Designing a minibinder against an Actinomycetes cupin domain

A site built from strands and loops, with aromatic, aliphatic and charged side chains close together, poses a mixed chemical problem: a binder has to cover the nonpolar surface while finding partners for the polar groups that it shields from water. The target here was an (S)-ureidoglycine aminohydrolase cupin domain-containing protein from Actinomycetes, and the binder was a 71-residue miniprotein. All structures and binding outcomes below were predicted by computation, and none was measured in an experiment.

Target sequence: MSFAETEAVDSDRIQWPAFVAVPQAKVLSGAPETSTHVLRDTPKAQMGLWRVTPGAFSTDHAGYVEFVHIIGGSGRLVSEHGAVTELRSGSTALLPEGWRGRWEIDATLTKSFTIIRD

Starting binder: GYTIEIILVENDPVYNNFYGDPDKVVLYRLKVTNEEGDTLSDILIVAKEDAQDPAYVRRQARAVVEARLAQ

Here is the predicted structure of the unmutated complex.
């Protein structure tokens, strides 16, 4: 593959890396596991596909903003202030810098993501 | 040809939120540069006990990159 060419991926046709556990300190229920297919990872930005199995876990978006599009699965984001955002195939969400809350995953969820760091 | 820079990731909220449990795995960022200066990037996740062997980490990094380039 040329480094200077289009990289097009279909989430149902790639070979995903093996699932790894969400950090135990962040797990709120279940035993969620994640897998990431990286497209770019530079000091400024990360882009790729990510999936997670059912469960709940917390995230803290200190120092970065995240733009997500849900490809499949279902669940929700619950902010530390109690705001609930339902996620399903086709959902698009922006998690602003400093967002704190949790992901509650009902069915294995796949997202495309772009993360931009300060 | 290409070169691979293997960069240890520590205390990074992006990786800690989404890429694995730092109590069980070690995360590396891979920066791959070809002879023309173009770059690609990837990650490598290695069990903590295996990460103590630098030769193993280098072999795994090459395997990840070669699989990426064969696509």
């Amino acid at each position: 593959m040329s480094f200077a060419e289009t990289e097009a991926v279909d989430s149902d046709r790639i070979q995903w890396p093996a699932f790894v556990a969400v950090p135990q300190a962040k797990v709120l229920s279940g035993a969620p596991e994640t897998s990431t297919h990286v497209l770019r990872d530079t000091p400024k930005a990360q882009m790729g596909l990510w999936r997670v199995t059912p469960g709940a876990f917390s995230t803290d978006h200190a120092g970065y903003v995240e733009f997500v599009h849900i490809i499949g699965g279902s669940g929700r984001l619950v902010s530390e202030h109690g705001a609930v955002t339902e996620l399903r195939s086709g959902s698009t969400a922006l998690l602003p810098e400093g967002w704190r809350g949790r992901w509650e995953i009902d069915a294995t969820l796949t997202k495309s993501f772009t993360i931009i760091r300060d | 040809g290409y070169t691979i820079e293997i960069i240890l990731v520590e205390n990074d909220p992006v990786y800690n939120n989404f890429y694995g449990d730092p109590d069980k795995v070690v995360l590396y960022r891979l920066k791959v540069t070809n002879e023309e200066g173009d770059t690609l990037s990837d990650i490598l996740i290695v069990a903590k006990e295996d990460a103590q062997d630098p030769a193993y980490v280098r072999r795994q990094a090459r395997a990840v990159v070669e699989a990426r380039l064969a696509q």

In the starting model, a binder loop spanning Asp12 to Pro22 lay against target residues including Trp50, Tyr64 and Arg117. The binder's second and third strands and second helix gathered around target Phe3 and reached target Val38 and Asp41. At each step, a script made mutations in the current lead, the best design up to that point.

1. Asparagine 16 to tryptophan, tyrosine 19 to threonine and aspartate 21 to tyrosine, all in the binder loop, lowered computed binding. Asn16 had only grazed the target, Tyr19 had rested on target Thr36, and Asp21 had touched target Pro23 while hydrogen bonding to the backbone on either side of it. The variant could not be placed reliably, so its new contacts were unknown, and the starting design remained the current lead.

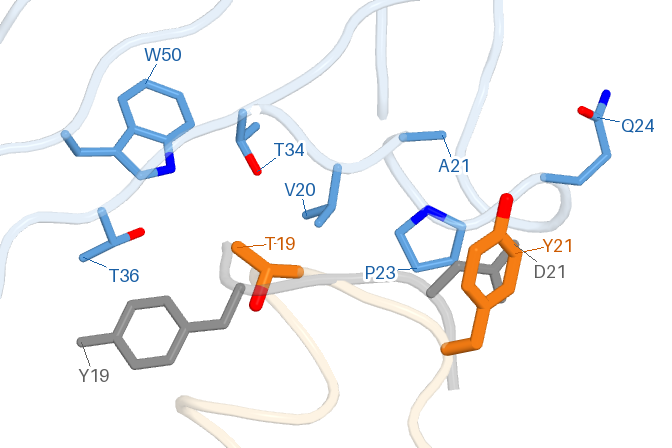
Tyrosine 19 to threonine and aspartate 21 to tyrosine near target Pro23, Gln24 and Thr36, with old side chains in gray, new ones in orange and target residues in blue. Dashes in these pictures mark polar contacts in a single prediction; the discussion ignores those that don't recur across predictions.

2. Aspartate 21 to proline, aspartate 38 to asparagine and leucine 40 to valine were predicted to be very harmful. Asp38 and Leu40, on the binder's third strand, had both leaned on target Phe3, and no dependable complex emerged after the change. Proline lacks an amide hydrogen and restricts the backbone, which may have disturbed the loop, while the shorter valine may have fallen short of the ring.

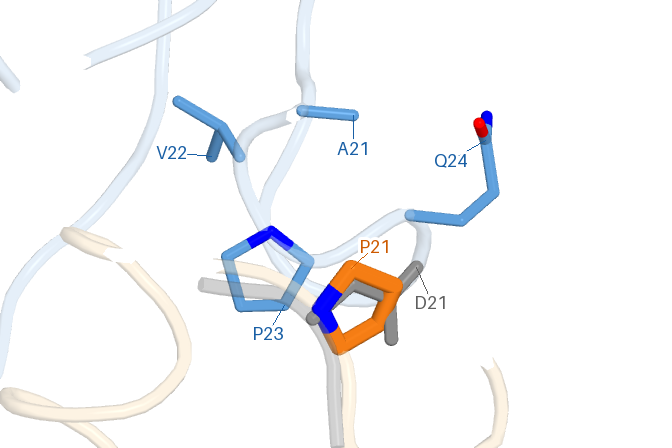
Aspartate 21 to proline, with the variant laid onto the earlier design's pose, beside target Ala21, Val22, Pro23 and Gln24.

3. With valine 14 to isoleucine, phenylalanine 18 to isoleucine and arginine 68 to valine, the design underperformed badly in silico. Binder Val14 had nestled against target Tyr64, Ile115 and Arg117, and binder Phe18 against a patch including target Trp50 and Trp103. Arg68, on the binder's second helix, had formed a salt bridge with target Glu7, which valine cannot do. The variant's position was uncertain, and no single mutation could be blamed.

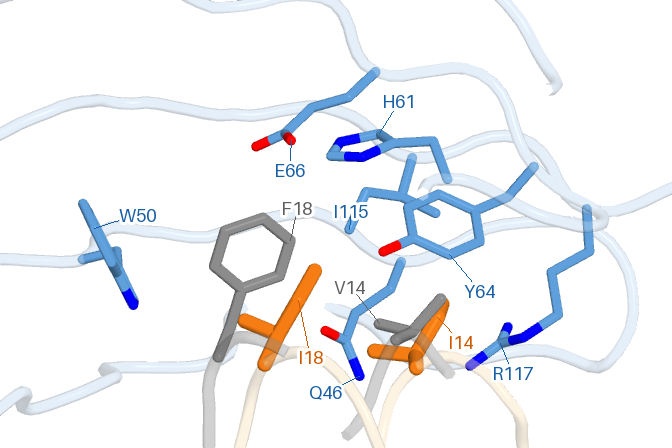
Phenylalanine 18 to isoleucine and valine 14 to isoleucine, with target Trp50, Tyr64, Ile115 and Arg117.

4. Asparagine 17 to glutamine and asparagine 34 to aspartate were predicted to be harmless, leaving the design about level with the current lead. Binder Gln17 kept the hydrogen bonds to target Tyr64 and the Asp60 backbone, although the one to target Lys26 became a simple contact. On the binder's second strand, Asp34 stayed against target Phe3 and added a hydrogen bond to its backbone. Gains and losses may have cancelled, and neither mutation was kept.

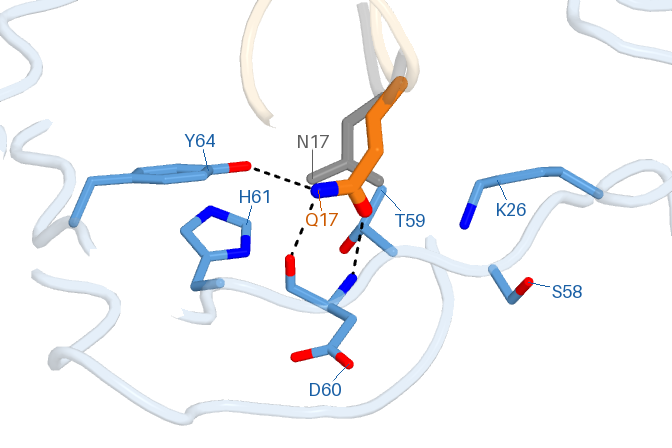
Asparagine 17 to glutamine among target Lys26, Thr59, Asp60 and Tyr64.

5. Aspartate 12 to histidine, asparagine 17 to serine and arginine 29 to glutamine sent computed binding sharply down. Binder Asp12 had paired with target Arg117, binder Asn17 had hydrogen bonded to target Lys26, Asp60 and Tyr64, and binder Arg29 had lain against target Asp41. No trustworthy arrangement was found for the variant. Removing two charges that complemented the target was a plausible cause, as was the short reach of serine.

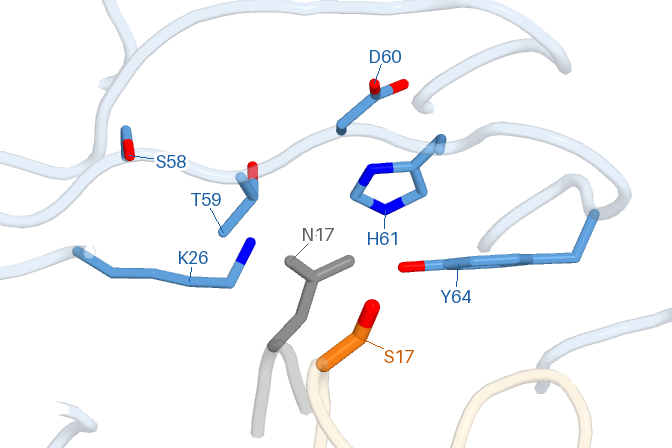
Asparagine 17 to serine, with target Lys26, Thr59, Asp60 and Tyr64.

6. Proline 13 to phenylalanine, asparagine 17 to glutamine and serine 41 to alanine also underperformed by a wide margin in silico, leaving the binding mode unresolved. Binder Pro13 had contacted target Tyr64, and binder Ser41 had hydrogen bonded to the backbone of target Asp41. Since Gln17 had been tolerated in the binder at step 4, suspicion fell more on the loss of proline's rigidity or serine's hydroxyl.

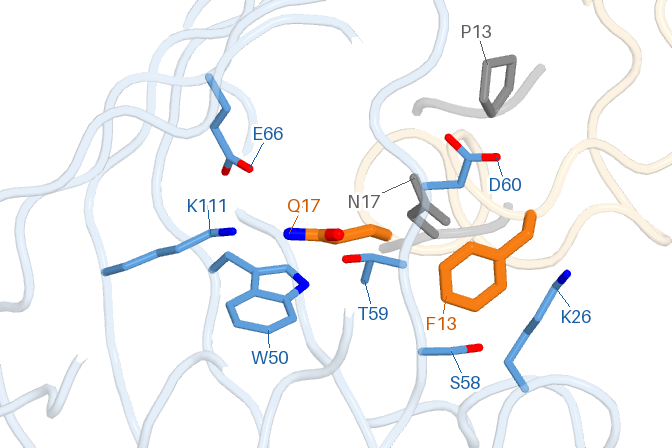
Asparagine 17 to glutamine and proline 13 to phenylalanine, with target Lys26, Trp50, Thr59 and Glu66.

7. Asparagine 17 to threonine and phenylalanine 18 to asparagine raised computed binding greatly. Binder Thr17 gave up the earlier hydrogen bonds and settled against target Val22, Lys26 and Phe57, surroundings that could suit its methyl group. Binder Asn18 covered much less surface than the ring had, but retained hydrogen bonds to target Thr34 and Trp50. Elsewhere, binder Tyr15 gained a hydrogen bond to target Arg117, and binder Asp21 lost its contacts. The loop seemed to have found a better seat, although the credit could not be divided between the two mutations. This design became the current lead.

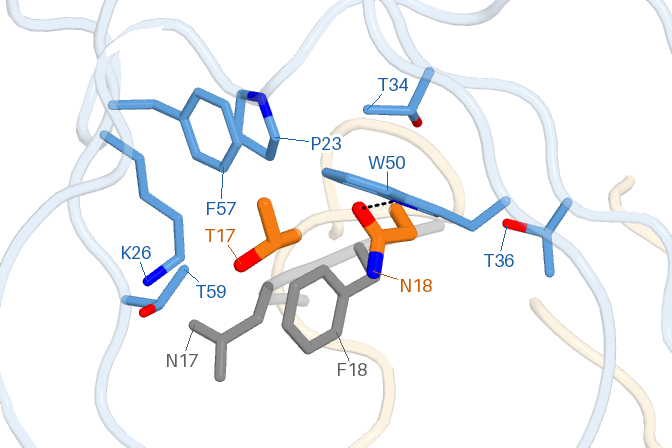
Phenylalanine 18 to asparagine and asparagine 17 to threonine, with target Lys26, Thr34, Trp50 and Phe57.

8. Valine 32 to phenylalanine, leucine 40 to isoleucine and arginine 68 to methionine were predicted to do severe harm. Binder Val32 and Leu40 had both bordered target Phe3, where a larger or differently branched side chain might not have fitted. Methionine, like valine in step 3, could not preserve the salt bridge from binder Arg68 to target Glu7. The modelled complex was too uncertain to test either idea.

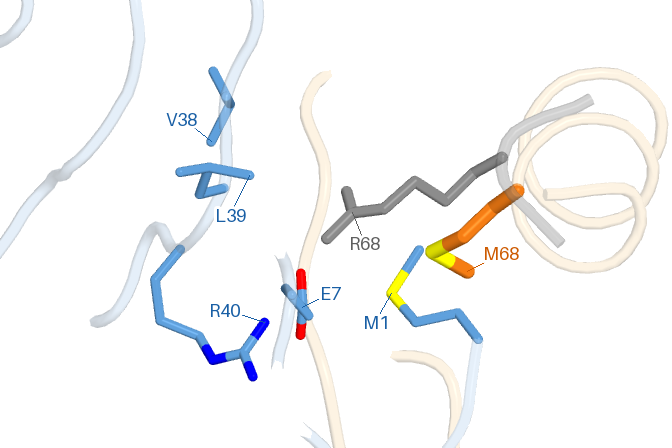
Arginine 68 to methionine near target Glu7, Val38, Leu39 and Arg40.

9. After asparagine 34 to aspartate and serine 41 to valine, computed binding fell steeply. In the current lead, these binder residues had hydrogen bonded to the target backbone at Met1 and Asp41, respectively. Neither replacement side chain normally donates a hydrogen bond, which may have mattered, but the variant gave no reliable structure to inspect.

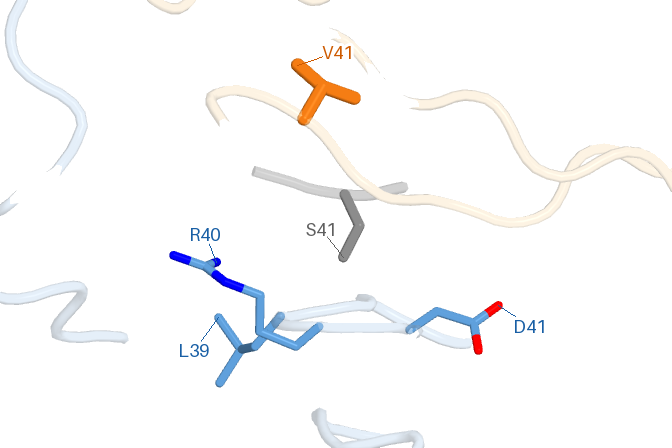
Serine 41 to valine, with the variant superimposed on the earlier design's pose, beside target Leu39, Arg40 and Asp41.

10. Valine 14 to alanine, asparagine 18 to phenylalanine and leucine 40 to arginine underperformed heavily in silico, with no settled placement on the target. Alanine trimmed a side chain that had touched target Gln46, Tyr64, Ile115 and Arg117. Phenylalanine reversed half of step 7 beside target Trp50, and arginine put a charge next to target Phe3. Their separate effects could not be read from this combination.

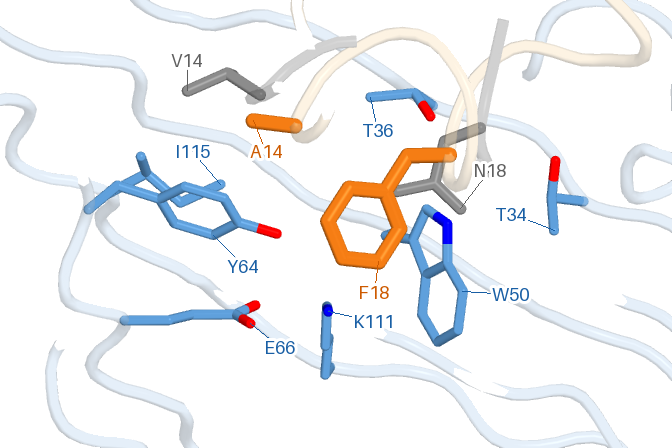
Asparagine 18 to phenylalanine and valine 14 to alanine, with target Thr34, Trp50, Tyr64 and Ile115.

11. Asparagine 34 to aspartate, made alone, was predicted to be strongly harmful. Binder Asp34 still touched target Phe3, but it lost the hydrogen bond to the target Met1 backbone and formed no replacement. Binder Tyr15 also lost its bond to target Arg117, while binder Arg29 gained a salt bridge to target Asp41 but approached the like charge of target Arg117. A mutation that hardly altered shape thus appeared to shift contacts across the interface.

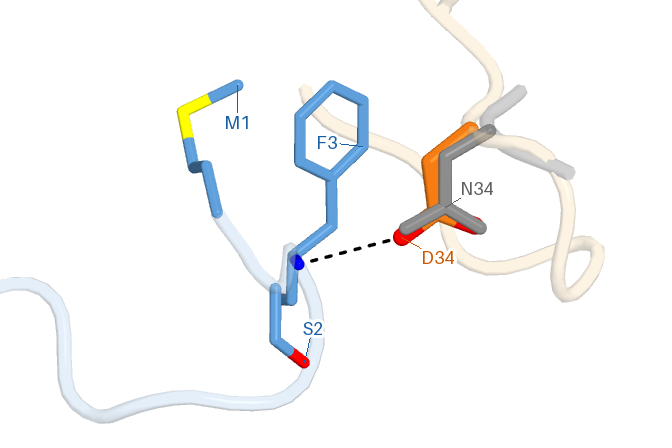
Asparagine 34 to aspartate beside target Met1, Ser2 and Phe3.

12. Valine 14 to tryptophan, asparagine 16 to tyrosine and leucine 40 to glutamate brought a large drop in computed binding. Binder Trp14 lost valine's contact with target Arg117, binder Tyr16 only brushed target Pro23, and binder Thr17 came away from target Val22 and Lys26. Binder Glu40 made hydrogen bonds to the target backbone at Ser2 and Phe3 but sat close to target Glu7. Charge repulsion and a displaced loop may have outweighed the added bonds.

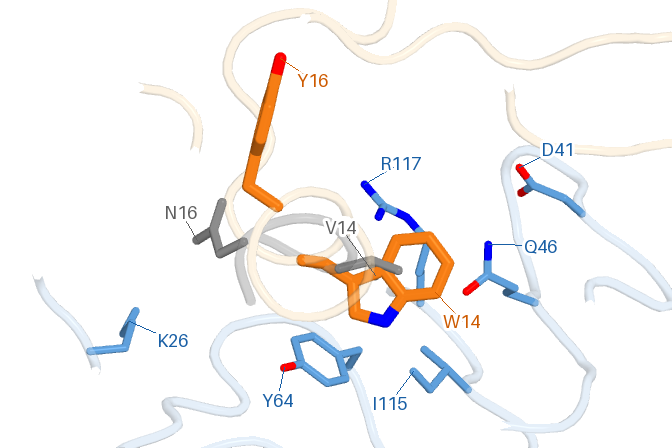
Valine 14 to tryptophan and asparagine 16 to tyrosine, with target Lys26, Gln46, Tyr64, Ile115 and Arg117.

13. Tyrosine 15 to threonine, threonine 17 to tyrosine and arginine 29 to tyrosine left the design far behind the current lead in silico, its position on the target undetermined. Threonine was probably too short to link target Asp41 and Arg117 as binder Tyr15 had. A ring at binder position 17 may have crowded target Lys26 and Phe57, and the third mutation removed a positive charge beside target Asp41.

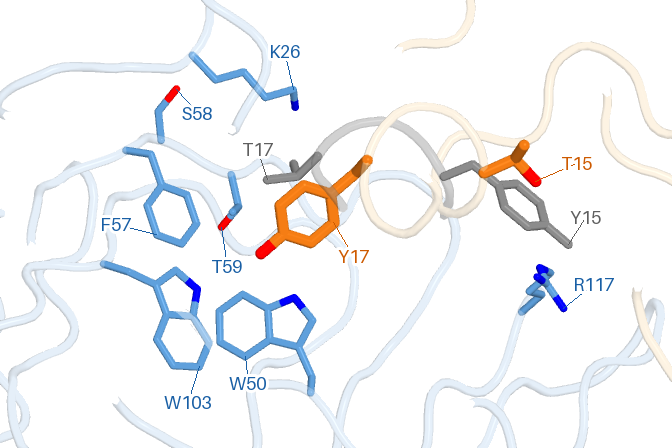
Threonine 17 to tyrosine and tyrosine 15 to threonine, with target Lys26, Trp50, Phe57 and Arg117.

14. Leucine 40 to arginine, on its own, was predicted to be helpful. Binder Arg40 preserved leucine's contact with target Phe3 and added a salt bridge to target Glu7 and a hydrogen bond to the target Ala4 backbone. Arginine probably suited this spot because it could lie against the ring and also reach the acid, where glutamate in step 12 had presented a like charge. The loss in step 10 therefore likely arose from the accompanying mutations or the combination. The variant became the current lead.

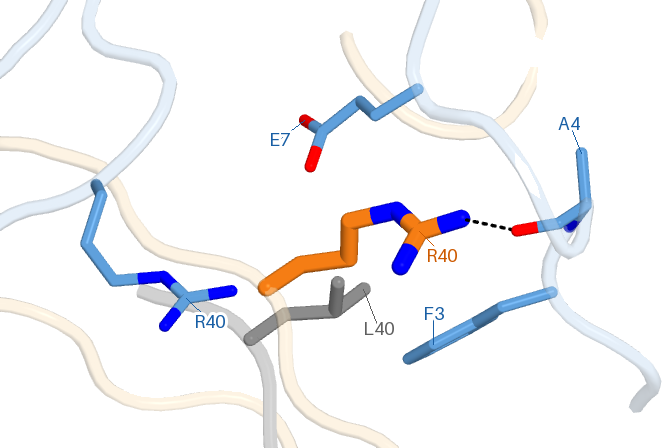
Binder leucine 40 to arginine, with target Phe3, Ala4, Glu7 and the target's own Arg40.

15. Lysine 31 to arginine, asparagine 34 to aspartate and alanine 55 to glutamate together outperformed the current lead in silico, and all three were carried forward. Binder Asp34 hydrogen bonded to the target backbone at Phe3, replacing asparagine's bond at Met1. Binder Asp38 gained a contact with target Ala4, while binder Arg40 lost its bond there. Neither binder position 31 nor 55 touched the target steadily, before or after, so the contacts did not fully explain the gain. Aspartate 34 seemed to depend on context: its bond to target Phe3 appeared here and in step 4, but not in step 11.

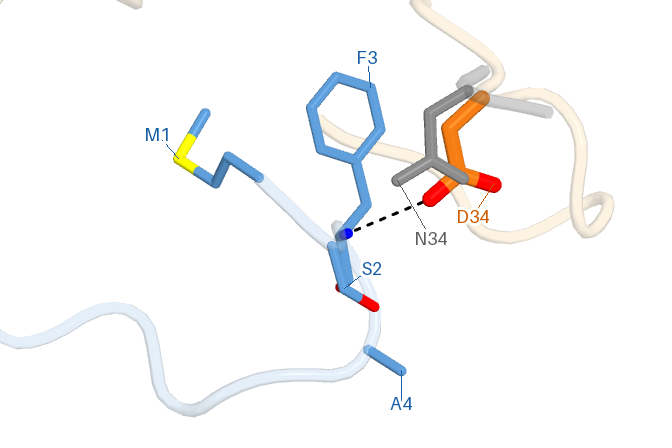
Asparagine 34 to aspartate, with target Met1, Ser2, Phe3 and Ala4.

16. With valine 14 to alanine, threonine 17 to glutamine and threonine 39 to serine, computed binding went down. Of valine's partners, binder Ala14 retained only target Tyr64. Binder Gln17 stayed on target Phe57 but exchanged target Lys26 for Thr59, and binder Ser39 lost threonine's hydrogen bond to target Arg40. Thinner packing and the missing bond were likely contributors, and the mutations were discarded.

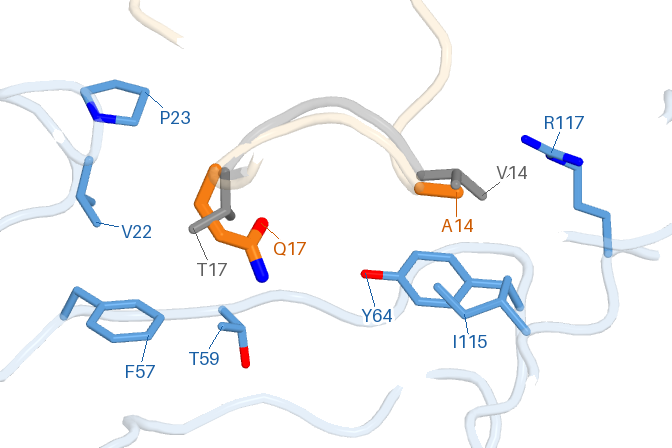
Threonine 17 to glutamine and valine 14 to alanine, with target Phe57, Thr59, Tyr64, Ile115 and Arg117.

The best design came from step 15. It carried Thr17 and Asn18 from step 7, Arg40 from step 14, and Arg31, Asp34 and Glu55 from step 15. It far outperformed the starting binder in silico, and its interface was predicted with confidence.

Final binder: GYTIEIILVENDPVYNTNYGDPDKVVLYRLRVTDEEGDTRSDILIVAKEDAQDPEYVRRQARAVVEARLAQ

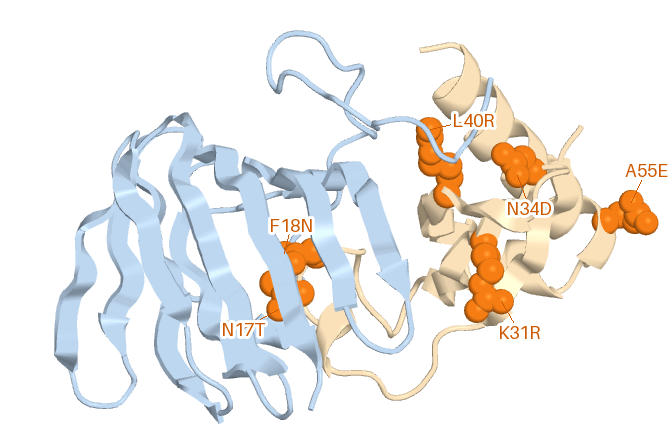
The whole final complex, with the target in pale blue, the binder in pale orange and side chains that differ from the start as orange spheres.

In the binder loop, the predictions favored modest side chains at three positions: valine at 14 against target Tyr64 and Ile115, threonine at 17 against target Lys26 and Phe57, and asparagine at 18 beside target Thr34 and Trp50. Binder Asp12 and Tyr15 supplied polar partners for target Arg117, with the tyrosine also reaching target Asp41. Around target Phe3, the favored design combined nonpolar packing from binder Val32 and Leu69 with arginines at binder positions 40 and 68, both paired with target Glu7. It also kept small hydroxyl-bearing residues at binder positions 39 and 41, bonded to target Arg40 and Asp41.

The predictions argued against an acid at binder position 40, a much smaller or larger residue at 14, new aromatic bulk in the loop, and removal of the binder's charges at 12 and 68, although these warnings all came from combined mutations. Aspartate at binder position 34 was predicted to be harmful alone, and was tolerated only in designs where it found a hydrogen bond to the target backbone.